# Interface edits in a nanobody against TusB

The target was the sulfur relay protein TusB from Gammaproteobacteria.

Target sequence: MSTLHIVNKPRQAMELCIRAVASGDTVLLIEDAVYELMSSAQRLNVLPGGCSVCVMDMDAKARGVEVSAPFEVIDYNRFVSLCVDDDKILSWF

Starting nanobody, numbered sequentially rather than by an antibody scheme: QLQLVESGGGLVQAGGSMRLSCAASRNIRYIRMGWHRQAPGKQRELVAKILGDAAEYADSVKGRFTISRDNTKNTVYLQMNSLKVEDTAVYYCAADEFMRNETYWGQGTQVTVSS

In silico complex, binder last:
Amino acid sequence: MSTLHIVNKPRQAMELCIRAVASGDTVLLIEDAVYELMSSAQRLNVLPGGCSVCVMDMDAKARGVEVSAPFEVIDYNRFVSLCVDDDKILSWF
Amino acid sequence: QLQLVESGGGLVQAGGSMRLSCAASRNIRYIRMGWHRQAPGKQRELVAKILGDAAEYADSVKGRFTISRDNTKNTVYLQMNSLKVEDTAVYYCAADEFMRNETYWGQGTQVTVSS
């Protein structure tokens, strides 16, 4: 059983999210949270092993943020699919 | 906070149609939006909910009601067709931000279906 964590702002919202993430969870960066990928994604380095970080394509492109391994780029349809799945979802806004 | 304002309610004859609107005070692209209703003496019940293009409906309204959204206007709609007297209720717009089970509600709009 894994949790989807949705974060829409960098820094404080991301820090709160990080405290709740467990191994096997997924973190999805949307809107301004994509800026967490800049400066070598330093804040994300403390995430537990075995979690995934996904990035909303349209938000990264709109902000000129490049996404590289190990981070996965997803589109809006994939976002909707993740949310309609009955997995536990937490939002950090 | 997220504020929701419903409009479009009123009196309609059975078999008629009505469209409800819900304007949100900020971007709803990543928020699950919905409509609930409360008939006199009954508990509030889910009517429909939507995220992106994924919509779900209560059995009692399937095939008659359609939920949709316009993210550019931050607005959610409920198209109600083939209305029945039992659809009479106060209809509430709801926004479900998943963090800590927070749900935001509008003040409601009355729909009255007369025979």
């Amino acid at each position: 059983m894994s949790t989807l964590h949705i974060v829409n702002k960098p820094r404080q919202a991301m820090e709160l999210c990080i405290r709740a993430v467990a191994s096997g969870d997924t973190v999805l960066l949307i809107e301004d949270a994509v800026y967490e990928l800049m400066s070598s994604a330093q804040r994300l380095n403390v995430l537990p092993g075995g979690c995934s970080v996904c990035v909303m394509d349209m938000d990264a492109k709109a902000r000129g943020v490049e996404v590289s391994a190990p981070f996965e780029v997803i589109d809006y349809n994939r976002f909707v699919s993740l949310c309609v799945d009955d997995d536990k979802i937490l939002s950090w806004f | 906070q997220l504020q929701l304002v419903e409009s479009g309610g009123g009196l309609v004859q059975a078999g008629g149609s009505m469209r409800l609107s819900c304007a949100a005070s900020r971007n709803i692209r990543y928020i699950r939006m919905g409509w609930h209703r409360q008939a006199p003496g009954k508990q509030r019940e889910l009517v429909a909910k939507i995220l992106g293009d994924a919509a779900e409906y209560a059995d009692s309204v399937k095939g008659r009601f359609t939920i949709s959204r316009d993210n550019t206007k931050n607005t959610v709609y409920l198209q109600m067709n083939s209305l029945k007297v039992e659809d009479t209720a106060v209809y509430y717009c709801a926004a479900d931000e998943f963090m800590r089970n927070e749900t935001y509600w509008g003040q409601g709009t009355q729909v009255t279906v007369s025979s």

All structures and binding effects described here were predicted by computation, and none was measured.

## 1. Positions 29, 52 and 56

The first candidate combined three binder edits: arginine 29 to glutamate in the first complementarity-determining region (CDR1), and glycine 52 to leucine and glutamate 56 to lysine in CDR2. The original contacts were unknown because the starting design could not be placed reliably on TusB. The effect on predicted binding was strongly favorable, and this candidate became the working design.

Leu52 lay against the target's helical Tyr76 and Val80, while Lys56 touched target Asp85 and hydrogen-bonded to its backbone. Glu29 made no consistent contact. A new hydrophobic contact and the removal of a negative charge near an acidic stretch may both have helped, but no edit could be credited alone.

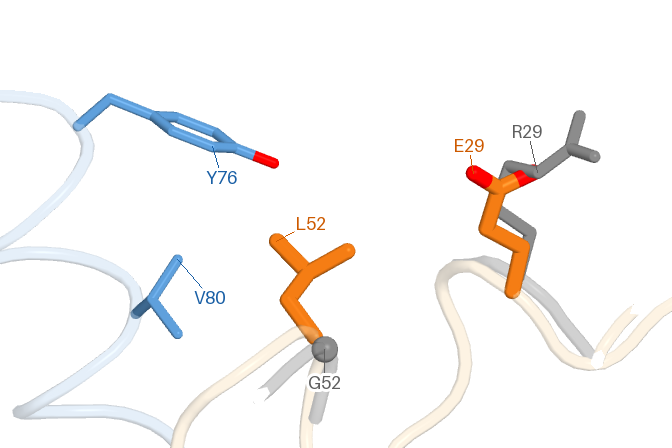
Glycine 52 to leucine and arginine 29 to glutamate, with the old binder superposed on the new pose, old side chains in gray, new ones in orange, and target Tyr76 and Val80 in blue. Only one of the repeated predictions is pictured each time, with dashes for its possible hydrogen bonds; the text follows the consensus of the predictions, so the two can differ.

## 2. Position 32

In CDR1, the edit was arginine 32 to asparagine. Arg32 had hydrogen-bonded to the target backbone at Cys83, Asp86 and Asp87 and rested against Ile89. The candidate was predicted to bind less strongly than the working design and was set aside.

Asn32 kept only the bond to Cys83, and binder Lys49 lost its bond to the backbone of target Val84. Extra packing by binder Ala54, Lys56 and Phe98 did not compensate. Arginine's reach and multiple hydrogen-bond donors probably suited this cluster of backbone carbonyls.

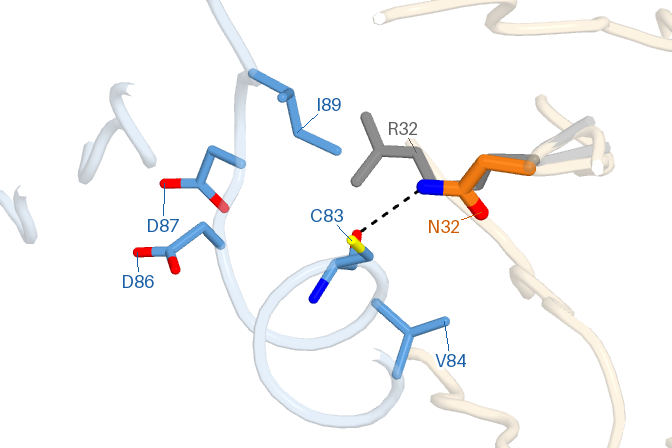
Arginine 32 to asparagine, with target Cys83, Val84, Asp86, Asp87 and Ile89.

## 3. Positions 32, 52 and 98

This candidate combined arginine 32 to lysine, leucine 52 to threonine and phenylalanine 98 to valine. Arg32 had bonded to the target backbone, and Leu52 had covered Tyr76 and Val80. Phe98, in CDR3, had contacted target Ile6, Cys83 and Ile89, with its backbone hydrogen-bonded to Ser91. Predictions flagged the combination as probably far looser than the working design, and it was dropped.

No reliable binding arrangement emerged. Each edit reduced hydrogen-bonding capacity or hydrophobic bulk, but their effects could not be separated.

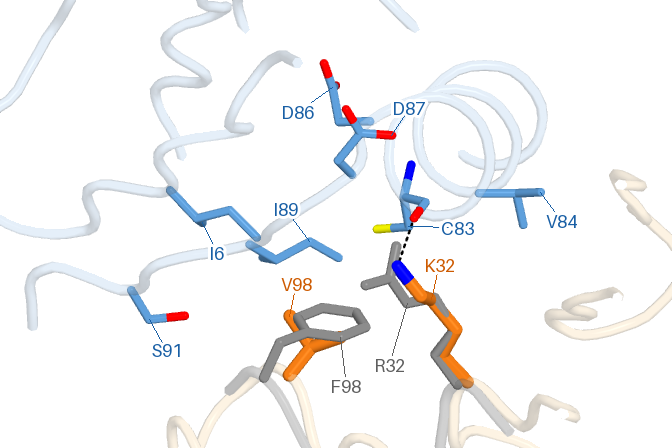
Arginine 32 to lysine and phenylalanine 98 to valine, with target residues including Ile6, Cys83, Asp86, Asp87 and Ile89.

## 4. Position 56

The edit of lysine 56 to alanine shortened the side chain that had touched target Asp85 and bonded to its backbone. The effect on computed binding was about neutral, and lysine was retained. Ala56 only grazed target Val84, suggesting that the Asp85 interaction contributed little.

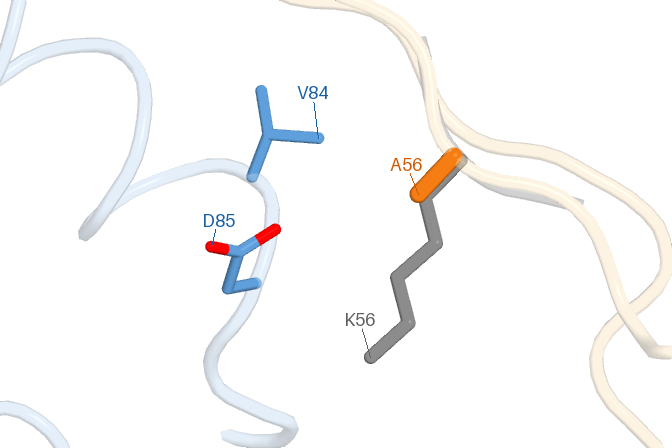
Lysine 56 to alanine, beside target Val84 and Asp85.

## 5. Position 98

Phenylalanine 98 to glutamine replaced the ring lying against target Ile6, Cys83 and Ile89. The candidate was expected to bind much less strongly than the working design and was discarded. It could not be positioned with confidence, plausibly because a flexible, polar amide was a poor match for this hydrophobic patch.

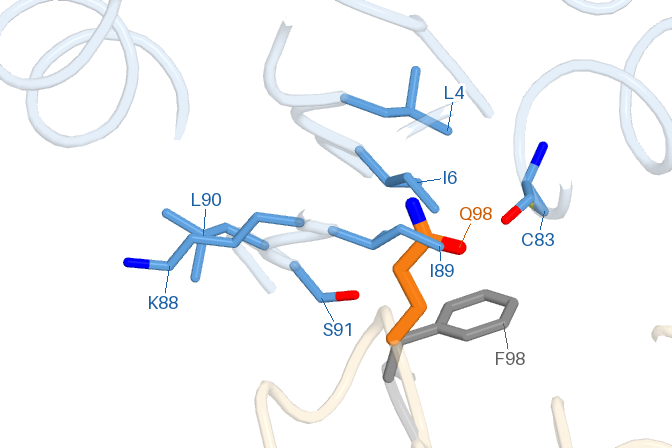
Phenylalanine 98 to glutamine, superposed on the earlier pose, with target residues including Ile6, Cys83, Ile89 and Ser91.

## 6. Position 97

Glutamate 97 to aspartate shortened a CDR3 residue that had no persistent contact with TusB. The edit was flagged as probably tighter in the predictions and entered the working design. Asp97 also lacked a stable partner on the target, so contacts did not explain the gain. An influence on the loop carrying Phe98 was one possibility.

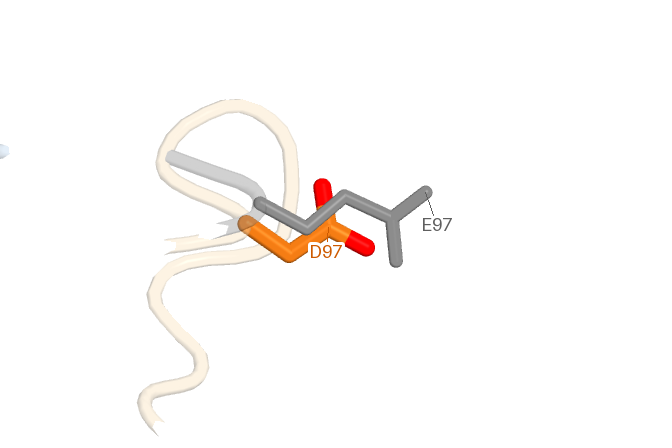
Glutamate 97 to aspartate, with no target residue near enough to be drawn.

## 7. Position 98

Phenylalanine 98 to methionine placed a flexible, nonpolar chain where the ring had met target Ile6, Cys83 and Ile89. The effect on modelled binding was severely detrimental, and Phe98 stayed.

Met98 retained the contacts with Cys83 and Ile89 and the backbone bond to target Ser91, but no longer reached Ile6. Hydrophobicity alone seemed insufficient without the ring's size and shape.

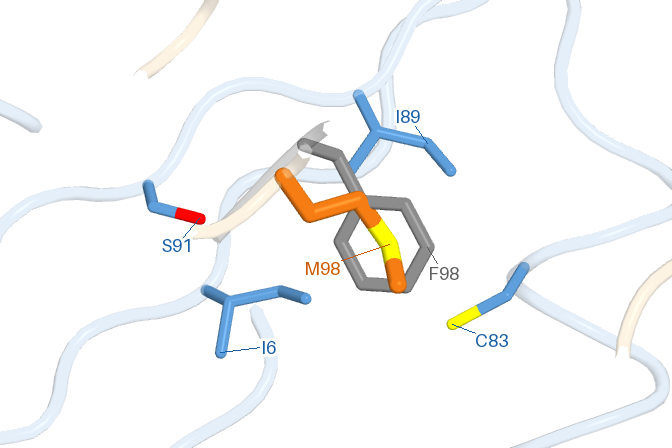
Phenylalanine 98 to methionine, with target Ile6, Cys83, Ile89 and Ser91.

## 8. Position 56

Lysine 56 to glycine removed the side chain bonded to the backbone of target Asp85. This candidate was predicted to bind less strongly than the working design and was not kept.

Gly56 merely brushed target Val84. Because alanine had given up the same bond without evident cost, the likelier cause was glycine's greater backbone flexibility.

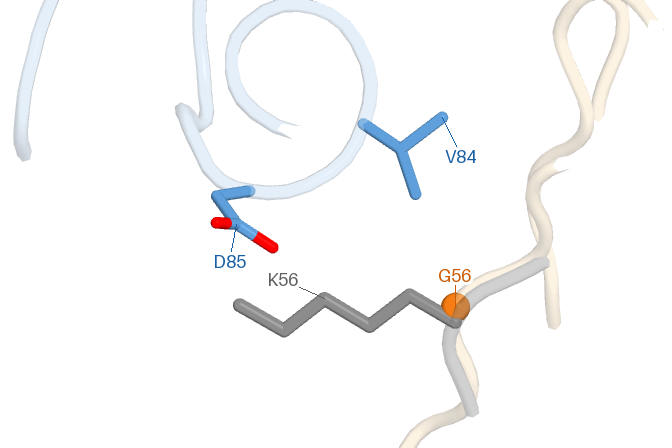
Lysine 56 to glycine, beside target Val84 and Asp85.

## 9. Position 51

Leucine 51 to tyrosine altered a CDR2 residue resting on the target helix at Val80 and Cys83. Predictions marked the candidate as probably tighter, and it became the working design. Tyr51 touched the same residues, so no new partner explained the gain, although its broad ring may have fitted the helix surface more closely.

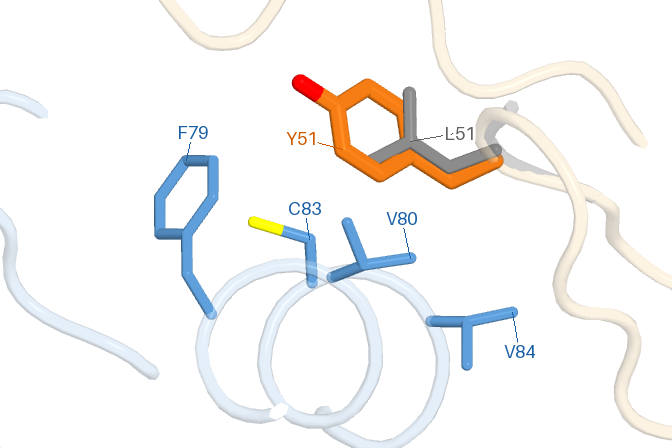
Leucine 51 to tyrosine, with target Phe79, Val80, Cys83 and Val84.

## 10. Positions 51, 54 and 101

The edits were tyrosine 51 to tryptophan, alanine 54 to phenylalanine and asparagine 101 to glutamine. In CDR2, Tyr51 had contacted target Val80 and Cys83, and Ala54 had met Val84. In CDR3, Asn101 had touched target Ser91 and bonded to its backbone. The joint effect on predicted binding was highly detrimental, and none was adopted.

The complex had no dependable geometry. All three side chains had grown, so crowding was plausible, but it could not be assigned to any one position.

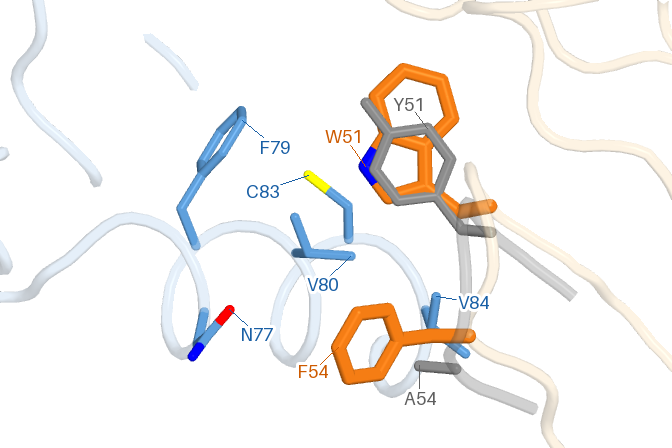
Tyrosine 51 to tryptophan and alanine 54 to phenylalanine, with target Asn77, Phe79, Val80, Cys83 and Val84.

## 11. Position 54

Alanine 54 to serine added a hydroxyl to the residue touching target Val84. The candidate was computed to bind about as strongly as the working design, which kept alanine. Ser54 preserved the contact, suggesting that either small side chain fitted.

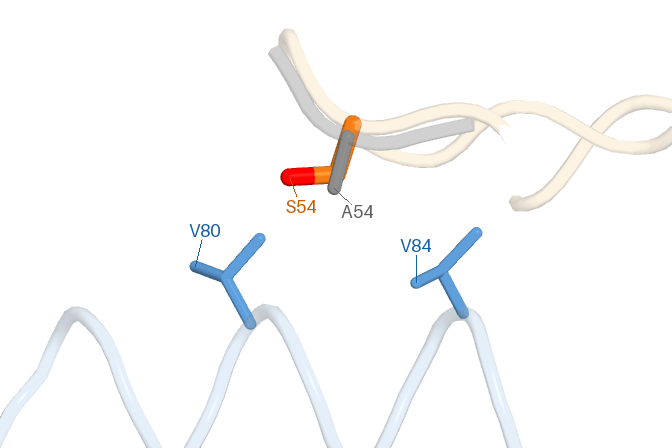
Alanine 54 to serine, with target Val80 and Val84.

## 12. Position 50

Isoleucine 50 to leucine changed a CDR2 residue in only marginal contact with target Val84. Predicted binding was probably indistinguishable from that of the working design, so Ile50 remained. Leu50 was equally peripheral, which presumably made the difference in branching unimportant.

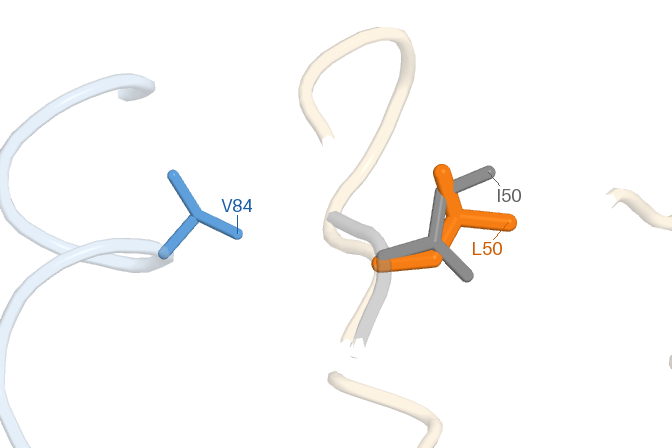
Isoleucine 50 to leucine, near target Val84.

## 13. Position 51

Tyrosine 51 to threonine replaced the ring on target Val80 and Cys83. The effect on expected binding was strongly detrimental, and Tyr51 was retained. No trustworthy placement was obtained. Threonine was probably too short and polar to cover a surface that both leucine and tyrosine had reached.

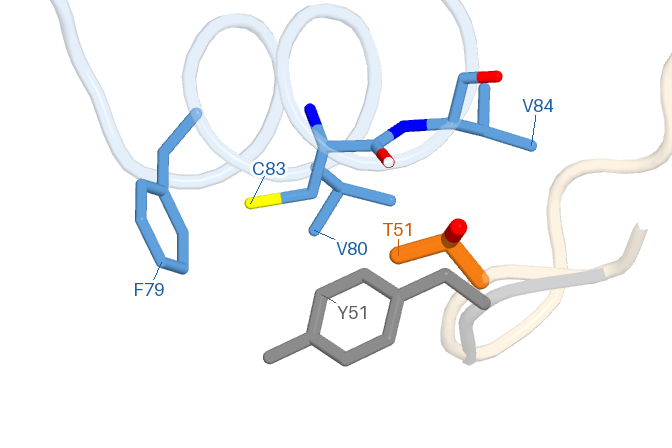
Tyrosine 51 to threonine, superposed on the earlier pose, with target Phe79, Val80, Cys83 and Val84.

## 14. Position 99

Methionine 99 to glutamine altered the CDR3 residue lying against Phe93 in the target's terminal loop. The candidate was modelled as binding less strongly than the working design and was set aside.

Gln99 lost Phe93 and only skimmed target Ser91. Elsewhere, binder Tyr51 gained contact with target Val84, while binder Arg32 lost target Ile89. An amide was probably a poorer partner for the aromatic ring than methionine's nonpolar chain.

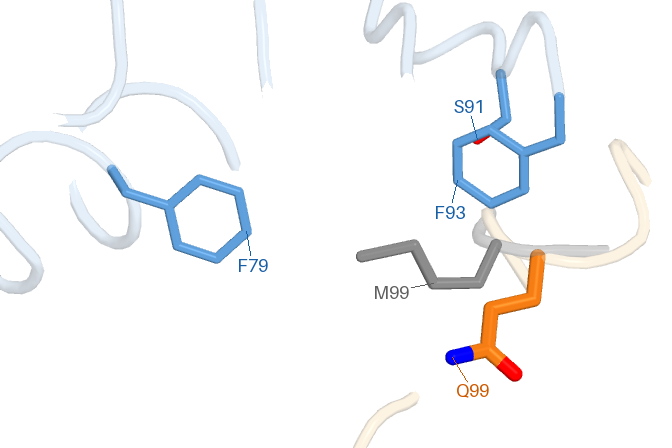
Methionine 99 to glutamine, with target Phe79, Ser91 and Phe93.

## 15. Position 99

Methionine 99 to tryptophan enlarged the residue touching target Phe93. The edit was flagged as probably tighter in the modelled complex and was carried into the working design.

Trp99 kept Phe93 and also reached target Ile6 and Ile30 in the strands and Phe79 in the helix. Its wide indole ring appeared to span a hydrophobic surface that methionine had only partly used.

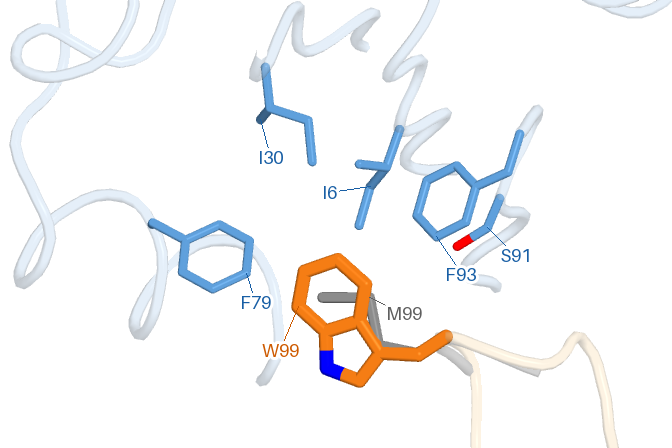
Methionine 99 to tryptophan, with target Ile6, Ile30, Phe79, Ser91 and Phe93.

## 16. Position 98

Phenylalanine 98 to tyrosine added a hydroxyl to the ring contacting target Ile6, Cys83 and Ile89. The effect on predicted binding was severely detrimental, and the working design was unchanged.

Tyr98 kept Ile6, Ile89 and the backbone bond to target Ser91 but lost Cys83. Binder Trp99 lost target Ile6 and Phe79, although binder Asn101 gained target Leu90. The hydroxyl probably fitted poorly in this nonpolar site and disturbed both aromatic residues.

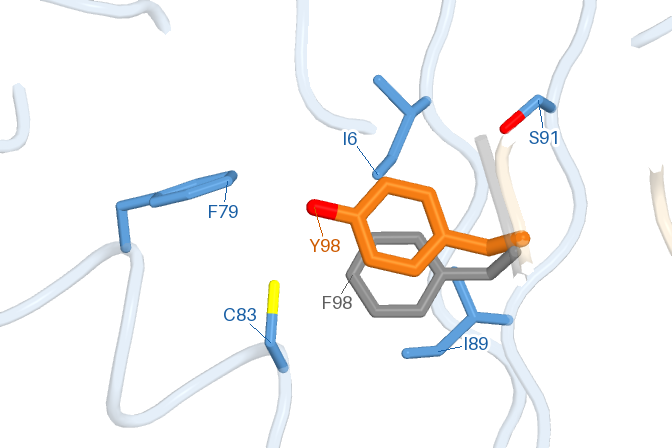
Phenylalanine 98 to tyrosine, with target Ile6, Phe79, Cys83, Ile89 and Ser91.

## The final design and the preferences of TusB

The best design overall was candidate 15, which differed from the start by Glu29, Tyr51, Leu52, Lys56, Asp97 and Trp99. Its interface was modelled with confidence, and its predicted binding was far stronger than that of the starting nanobody.

Final sequence: QLQLVESGGGLVQAGGSMRLSCAASRNIEYIRMGWHRQAPGKQRELVAKIYLDAAKYADSVKGRFTISRDNTKNTVYLQMNSLKVEDTAVYYCAADDFWRNETYWGQGTQVTVSS

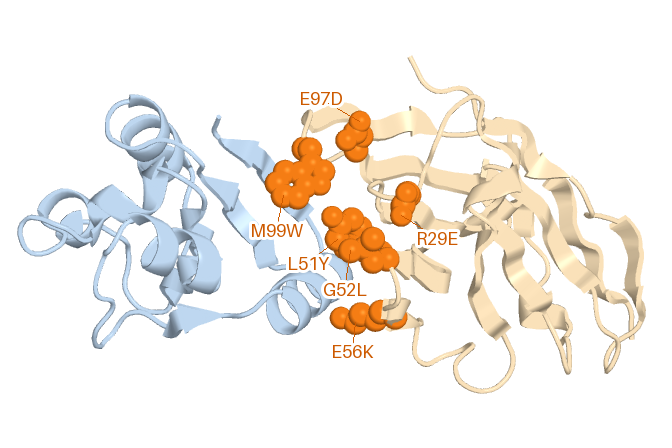
The final complex, with TusB in pale blue, the nanobody in pale orange and side chains that differ from the start as orange spheres.

The predictions favored an aromatic pair in CDR3. Position 98 called for phenylalanine against target Ile6, Cys83 and Ile89, and even methionine or tyrosine carried a large penalty. Position 99 did best with tryptophan, which spanned target Ile6, Ile30, Phe79 and Phe93. Along the target helix, the favored CDR2 offered tyrosine at 51 and leucine at 52, although the latter was never edited alone. Either alanine or serine served at 54.

Polar recognition was directed at the target's backbone. Binder Arg32, preferred to asparagine, bridged Cys83, Asp86 and Asp87. Binder Lys49 bonded to Val84 and Asp86, and binder Asn101 to Ser91, though neither contribution was isolated. Position 56 accepted lysine or alanine, and aspartate was preferred to glutamate at 97 without any lasting target contact.

The predictions argued against replacing Phe98, placing a short polar residue at 32 or 51, and introducing glutamine at 99 or glycine at 56. They also disfavored enlarging positions 51, 54 and 101 together.